The target is ribosomal protein S18-alanine N-acetyltransferase from a Clostridiaceae bacterium.

Target sequence: MNADHQAAKPDLTIRPANPGDLPVLAELEKDGSGLPWSLQSLAQDLATNPAARYWVACGPDGRPAAYLACHVVLDEADLVNLVVCSEQRRRGIGRRLLVHAQAQLKADGVHKLFLDVREHNEPALRLYRESGFREVGRRAAYYGDTGETAIIMLKEFRQNDDSIG

Starting binder sequence: DEEEKRFFKRFMMLYLRKAVKTVIKANGYTPEDLEDPEEVKKLREKVKELLKEYAEEYFKNPELLSEEIIEDLLDSIEDYKEYFIEELKE

Predicted starting complex, target first:
């Protein structure tokens, strides 16, 4: 089995986030974001925003090592966060979360997924380009901590013509 | 607070794109109109009114949609211009 061949490390499970995850999500934010969201903001979004979709990737102990958040309105979504703890980066976790989220969004009728990414975030840009996102715009001086430009990227999910309703 | 405003603006971006698409399709905009500053000025005003309607309809705290946030959202139309032109060709 390929997982046994490459993994001296445990398998990951991807599932919807729940309120019990919030302290760990806040820790991931501090580790992975220049402008981290507070626990209060995460809790409000996860618990009370019907547009929000949160997923976590957990190790065998059930502790989230990464999370992905989207907001959905009708047939469009924004990927608002994808954070992987620093110790688990470059192990494909972000890609696995992104693949999972896209499948769920497509099943929910989403046709377009947007995101903003720092122009100098090479690992994220590579991930998104390899995942089929393309640049559709830029926001100069968007990130308040650095003044860095945001690259706006879009992935379109092509629906079958006989998919009615 | 500033985090609450950043969160609200981020979420309102979905509604901004929805509002722009609604206005450009309902008013028969062409790709050339999106390159015309006078037409863009008219577009911004109509989109502003829709954003206010969406905030009242979908949010508990529509007062978060301050004039500052409205102008920031409207300025983003230019950042998505190529995308909106593509939508008009559909």
């Amino acid at each position: 089995m390929n997982a046994d061949h490459q993994a001296a490390k445990p398998d990951l499970t991807i599932r919807p986030a729940n309120p019990g995850d919030l302290p760990v999500l806040a820790e991931l934010e501090k580790d992975g974001s220049g402008l981290p969201w507070s626990l209060q903001s995460l809790a409000q979004d996860l618990a009370t925003n019907p547009a929000a979709r949160y997923w976590v990737a957990c190790g065998p102990d059930g502790r989230p090592a990464a999370y992905l958040a989207c907001h959905v309105v009708l047939d469009e979504a924004d990927l608002v966060n994808l954070v992987v703890c620093s110790e688990q980066r470059r192990r494909g976790i972000g890609r696995r979360l992104l693949v999972h989220a896209q499948a769920q969004l497509k099943a929910d009728g989403v046709h377009k997924l947007f995101l903003d990414v720092r122009e100098h975030n090479e690992p994220a840009l590579r991930l998104y380009r390899e995942s089929g996102f393309r640049e559709v715009g830029r926001r100069a001086a968007y990130y308040g901590d650095t003044g860095e430009t945001a690259i706006i990227m879009l992935k379109e999910f092509r629906q079958n013509d006989d998919s009615i309703g | 607070d500033e985090e609450e405003k950043r969160f609200f603006k981020r979420f309102m971006m979905l509604y901004l794109r929805k509002a722009v698409k609604t206005v450009i399709k309902a008013n028969g905009y062409t790709p050339e109109d999106l390159e015309d500053p006078e037409e863009v000025k008219k577009l911004r005003e109509k989109v502003k009114e829709l954003l206010k309607e969406y905030a009242e309809e979908y949010f508990k705290n529509p007062e978060l949609l301050s004039e500052e946030i409205i102008e920031d959202l409207l300025d983003s139309i230019e950042d998505y211009k190529e995308y909106f032109i593509e939508e008009l060709k559909e």

Every structure and binding outcome here comes from prediction, not measurement.

## Round 1: S76E

Binder S76, in helix 4, hydrogen bonds to R139 on a target strand. Predicted affinity with S76E declines from that of the starting design, which stays the current lead.

The glutamate forms a salt bridge with R139, but binder M13 loses its packing there, and binder R10 loses its salt bridge to target D116. The longer side chain may disturb more than its charge repays.

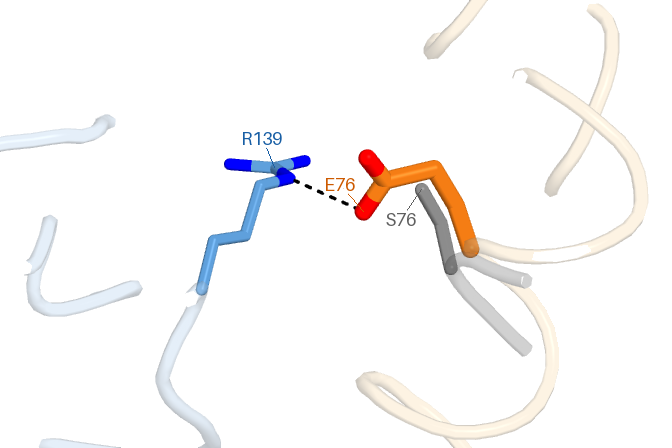
S76E beside target R139, with the old side chain in gray, the new one in orange and target residues in blue. Dashes in these pictures mark polar contacts in a single prediction; the text goes by what most predictions agree on, which may be fewer bonds.

## Round 2: R17K+E87K

Binder R17, in helix 1, forms salt bridges with target E76 and D78 and packs on F114, while binder E87, in helix 4, pairs with target K112. Following R17K+E87K, the binder is predicted to bind much more weakly.

K17 keeps D78 and F114 but loses E76, and K87 puts a positive charge beside K112. Either broken pairing could be responsible.

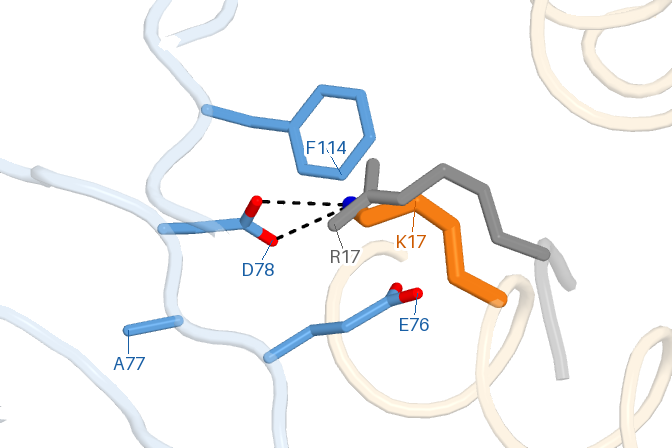
R17K with target E76, A77, D78 and F114.

## Round 3: Y80V+E82I

In helix 4, binder Y80 packs on target F114, R139 and I152 and hydrogen bonds to R139, whereas binder E82 only grazes V136. Applied to the current lead, Y80V+E82I is predicted to be highly detrimental to binding.

The complex cannot be modelled with confidence, so no new contacts can be read. Losing the well-packed tyrosine ring is the likelier cause, though neither swap is tested alone.

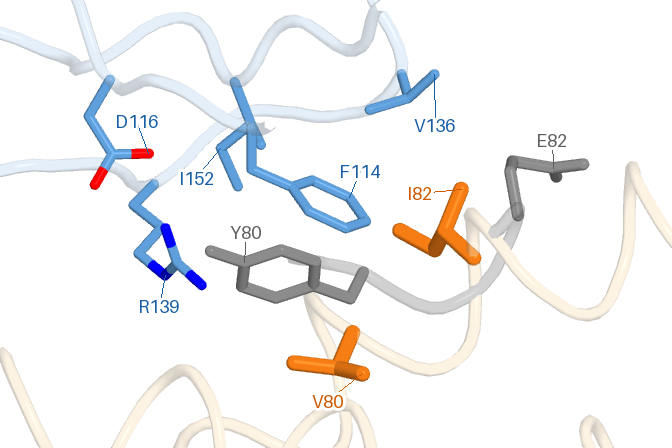
Y80V+E82I with target F114, D116, V136, R139 and I152.

## Round 4: S76W

Tryptophan replaces binder S76, the small hydrogen-bonding partner of target R139. The calculations indicate that S76W disfavors complex formation.

The ring packs on target R139, Y142 and I152, and binder D72 gains a salt bridge to R139. However, binder Y80 loses its hydrogen bond to that arginine and M13 its packing. As with glutamate, a larger residue seems to disrupt its neighbors' hold on R139.

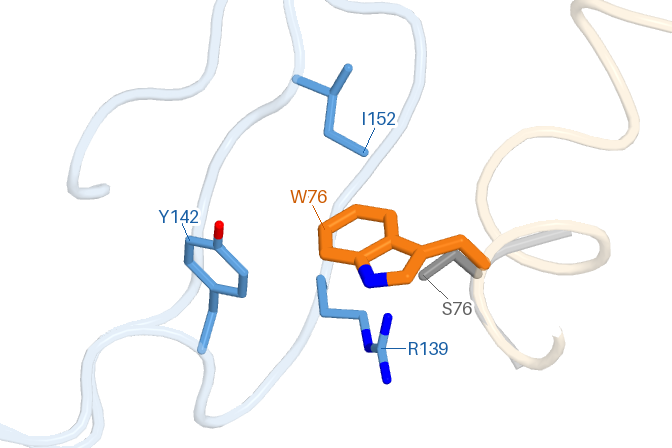
S76W with target R139, Y142 and I152.

## Round 5: K21Q+D79E

Binder K21, in helix 1, forms a salt bridge with target E76 while lying near the like-charged K112. Binder D79, in helix 4, packs on target R138 and R139. Against the current lead, the predicted outcome for K21Q+D79E is a loss.

Q21 makes only marginal contact, while E79 keeps the packing and adds a salt bridge to R139. Giving up the lysine's pairing may matter, but this round cannot separate the swaps.

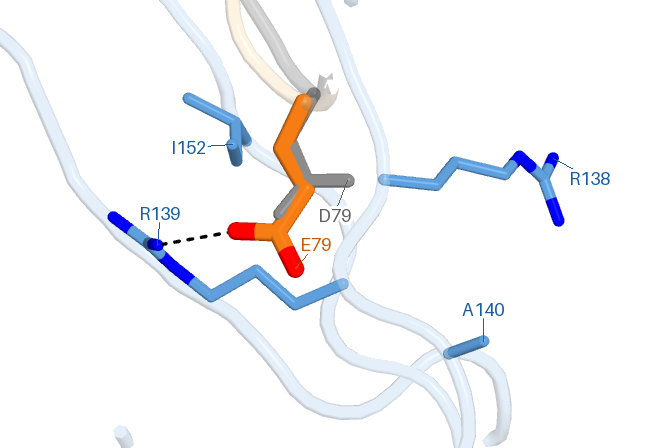
D79E with target R138, R139, A140 and I152.

## Round 6: R6S+E86D

Binder R6, in helix 1, brushes the target loop of L35, P36 and W37, and binder E86, in helix 4, pairs with target R134. With R6S+E86D, modelled affinity falls below that of the current lead.

Neither new residue keeps a steady contact with the target. Both are shorter, so reach is a plausible problem: aspartate retains the charge of E86 but not its salt bridge.

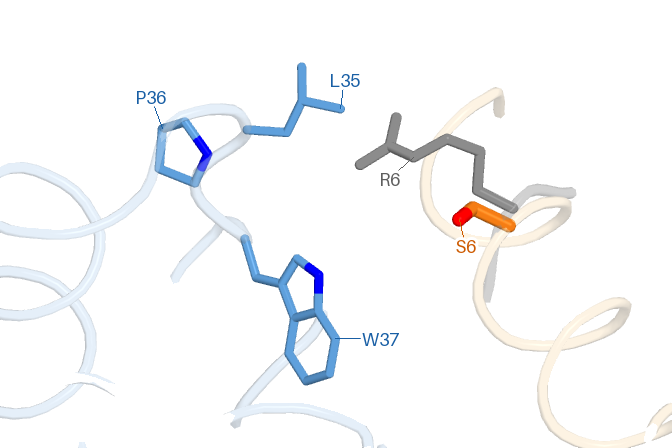
R6S with target L35, P36 and W37.

## Round 7: L14E

Binder L14, in helix 1, packs on target strand residues H71, V73, E76, A77 and D78. Following L14E, the binder is expected to bind more weakly.

The glutamate hydrogen bonds to H71 but no longer packs on target E76 or A77, and it sits near the negative D78. Enclosing a charge where leucine fitted probably costs more than the hydrogen bond returns.

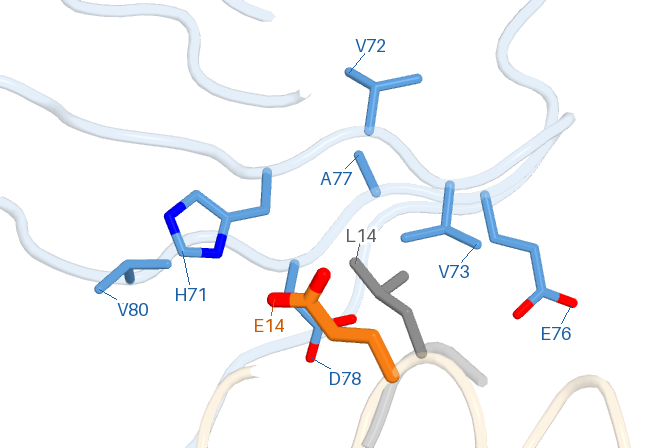
L14E with target H71, V72, V73, E76, A77, D78 and V80.

## Round 8: D79E

Binder D79, which rests on target R138 and R139, is now lengthened on its own. D79E is predicted to be detrimental to binding.

E79 forms a salt bridge with R139 but leaves R138, and binder S76 loses its hydrogen bond to R139. The new pairing may compete with existing contacts. Because D79E loses alone, round 5 cannot be blamed on K21Q.

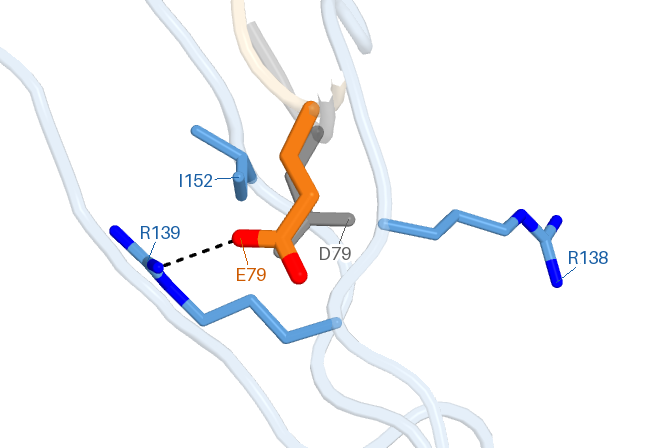
D79E with target R138, R139 and I152.

## Round 9: L14R

Arginine replaces binder L14, which lies against target H71, V73 and E76 through D78. The calculations indicate that L14R strongly disfavors complex formation.

R14 hydrogen bonds to H71 and packs on it and D78, but loses V73, E76 and A77 and forms no salt bridge. With both charges faring poorly, this site appears to favor a compact nonpolar side chain despite the acids nearby.

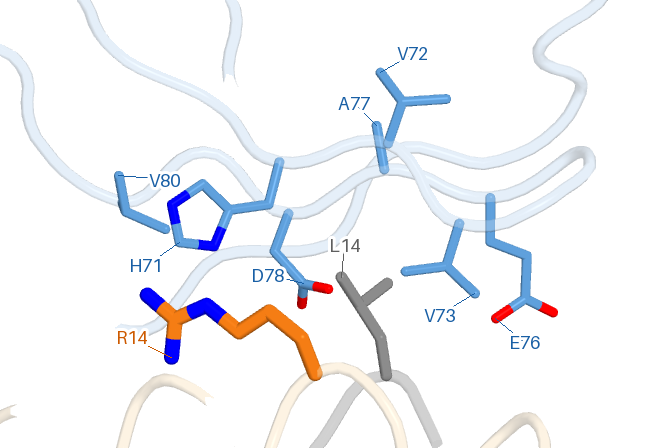
L14R with target H71, V72, V73, E76, A77, D78 and V80.

## Round 10: F7M

Binder F7, in helix 1, packs on target loop residue W37, helix residue D45 and strand residue H71. The predicted outcome for F7M, compared with the current lead, is a gain, and this design becomes the current lead.

M7 keeps W37 and D45 but lets go of H71. Binder R10 gains a hydrogen bond to the backbone of target V80 and loses its salt bridge to D116. Flexible methionine may seat the helix better than a rigid ring, though the contacts alone do not explain the gain.

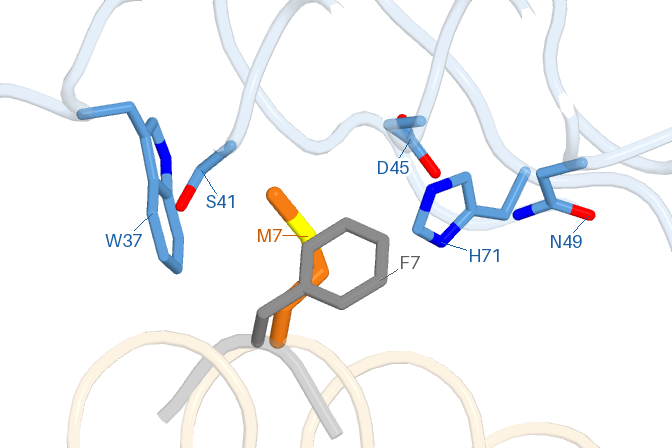
F7M with target W37, S41, D45, N49 and H71.

## Round 11: E3L

Near the start of helix 1, binder E3 hydrogen bonds to target S41 and to the side chain and backbone of S38, and packs on W37. With E3L, predicted affinity drops far below that of the current lead.

Leucine only skims P36 and S38, and binder R6 loses its packing on W37. The carboxylate probably anchors this end of the helix through hydrogen bonds that leucine cannot make.

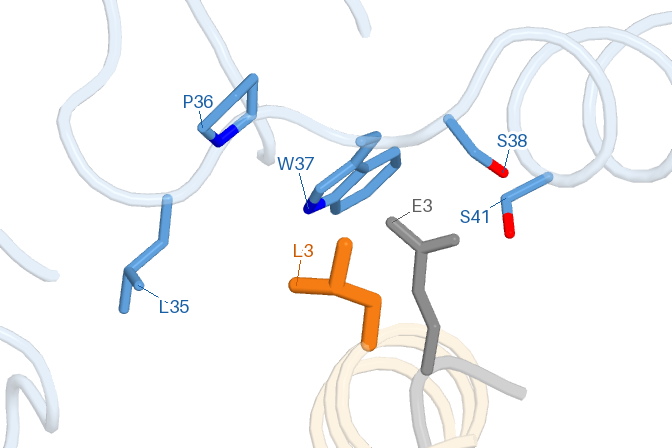
E3L with target L35, P36, W37, S38 and S41.

## Round 12: Y83N+E86H

In helix 4, binder Y83 packs on target K112, F114 and L154 and hydrogen bonds to target E76 and K112. Binder E86 pairs with target R134. Following Y83N+E86H, computed binding is much weaker.

N83 keeps the K112 hydrogen bond and the F114 contact but loses target E76 and L154, while H86 merely brushes E156. The lost ring and the lost salt bridge could both contribute.

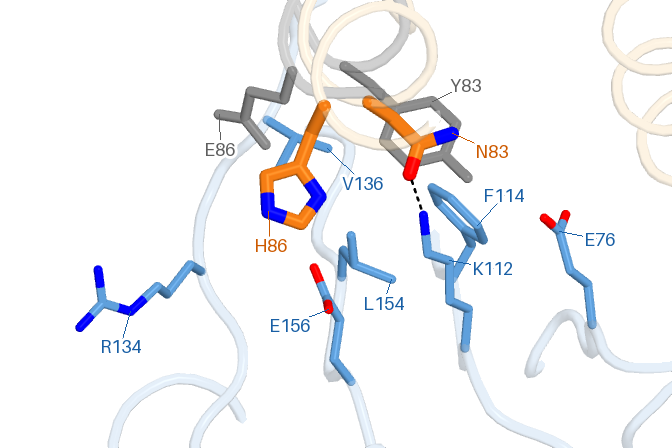
Y83N+E86H with target E76, K112, F114, R134, V136, L154 and E156.

## Round 13: D79E

The swap returns on the current lead carrying M7, where binder D79 still packs on target R138 and R139. In this setting, D79E is predicted to be detrimental to binding.

E79 again trades R138 for a salt bridge to R139. Binder S76 keeps its hydrogen bond this time, and E79 kept R138 in round 5, so no single lost contact explains every result. Aspartate's shorter length may simply fit better.

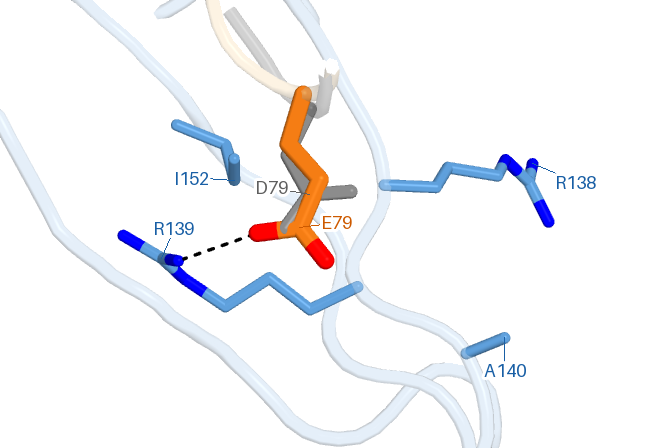
D79E with target R138, R139, A140 and I152.

## Round 14: R10Y+Y83D

Binder R10, in helix 1, hydrogen bonds to the backbone of target L79 and V80. Binder Y83 lies on target K112, F114 and L154 and bonds to E76 and K112. The calculations indicate that R10Y+Y83D strongly disfavors complex formation.

No reliable binding arrangement emerges. Aspartate would remove the ring and could bring a negative charge near target E76. Together with round 12, this casts suspicion on replacing Y83, although R10Y may contribute.

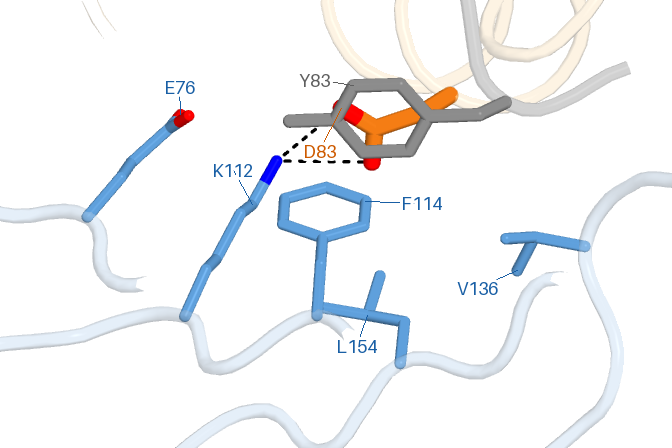
Y83D with target E76, K112, F114, V136 and L154.

## Round 15: L14R

In the current lead with M7, binder L14 still packs on target H71, V73, E76, A77 and D78. The predicted outcome for L14R against this design is a large loss.

R14 retains H71, V73 and D78 but misses target E76 and A77, as every replacement here has. Binder S76 and Y83 also lose hydrogen bonds to target R139 and K112, respectively, suggesting that a poor fit here unsettles helix 4.

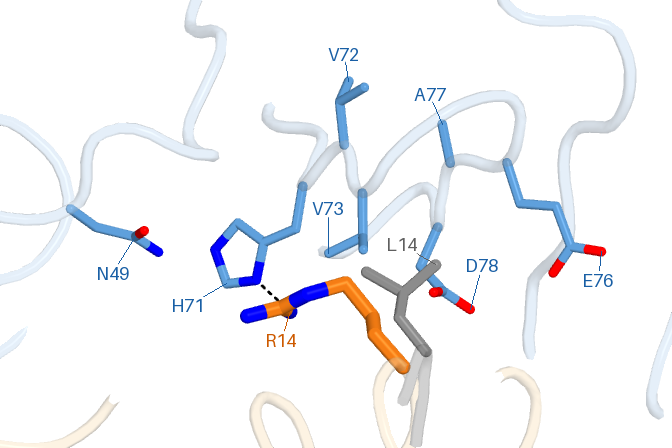
L14R with target N49, H71, V72, V73, E76, A77 and D78.

## Round 16: R10F+F11T

Binder R10 packs on target V80 and bonds to the L79 and V80 backbone, while its neighbor F11 packs on target A51 and H71. With R10F+F11T, predicted affinity improves, and the design becomes the current lead, keeping M7.

F10 gives up the backbone bonds and packs on W37 and V80. T11 hydrogen bonds to N49 and H71, and binder M7 now reaches H71. The pair plausibly puts a ring against nonpolar surface and a hydroxyl between polar partners, but neither swap can take the credit alone.

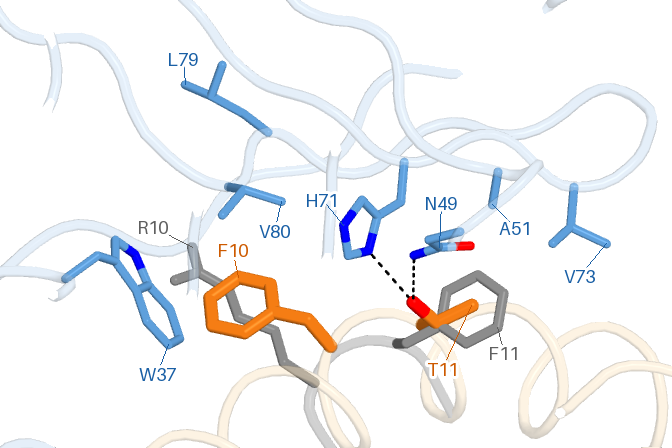
R10F+F11T with target W37, N49, A51, H71, V73, L79 and V80.

## Round 17: T11Y

Binder T11 hydrogen bonds to target loop residue N49 and strand residue H71. Following T11Y, the binder is predicted to bind more weakly than the current lead.

Tyrosine packs on N49 and A51 but makes neither hydrogen bond, and small gains by binder R6, M7 and D79 do not compensate. With F10 in place, a small polar residue appears to suit this position better than a ring.

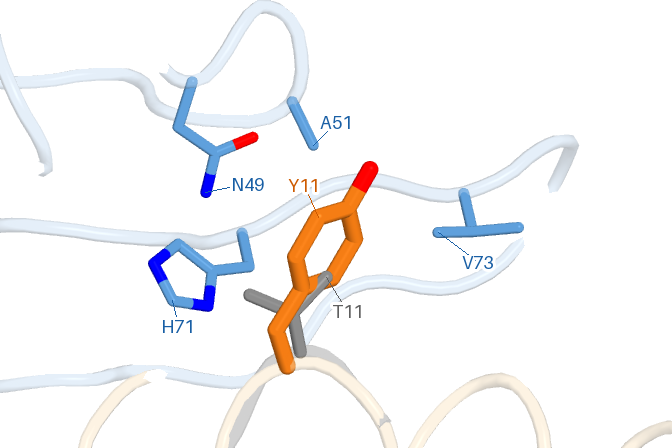
T11Y with target N49, A51, H71 and V73.

## The final design and what the target favors

The best design is that of round 16, carrying F7M+R10F+F11T. It is predicted to bind far better than the starting design, and its interface is modelled with confidence.

Final binder sequence: DEEEKRMFKFTMMLYLRKAVKTVIKANGYTPEDLEDPEEVKKLREKVKELLKEYAEEYFKNPELLSEEIIEDLLDSIEDYKEYFIEELKE

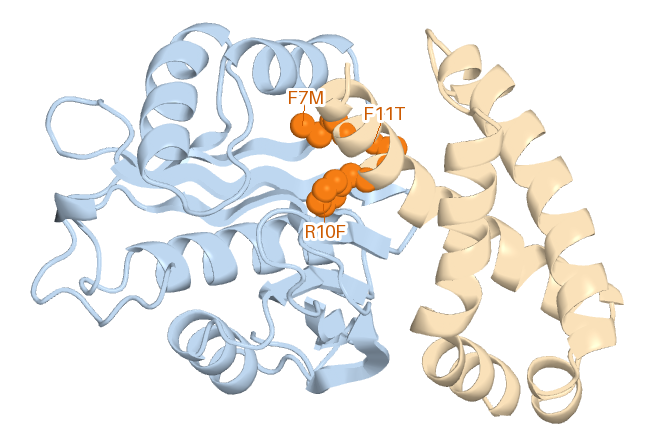
The whole final complex, with the target in pale blue, the binder in pale orange and the side chains that differ from the start as orange spheres.

On binder helix 1, the predictions favor glutamate at position 3 for target S38 and S41, flexible methionine at 7 against W37, D45 and H71, and compact, nonpolar leucine at 14 on the strand residues from H71 to D78. They favor phenylalanine at 10 against W37 and V80, together with threonine at 11 for N49 and H71.

On helix 4, they favor short side chains facing target R139, with serine at 76 and aspartate at 79. The tyrosines at 80 and 83 appear to carry the packing on target F114, I152 and L154. Binder R17 and K21 complement the target's acidic E76 and D78 patch, while binder E86 and E87 pair with target R134 and K112. These tyrosines and charge pairs changed only in combined swaps, so their individual worth is less certain.

The predictions argue against a charge at binder position 14, a nonpolar residue at 3, a ring at 11 alongside F10, smaller residues in place of the tyrosines, and longer side chains at 76 or 79, even when these add a salt bridge to target R139.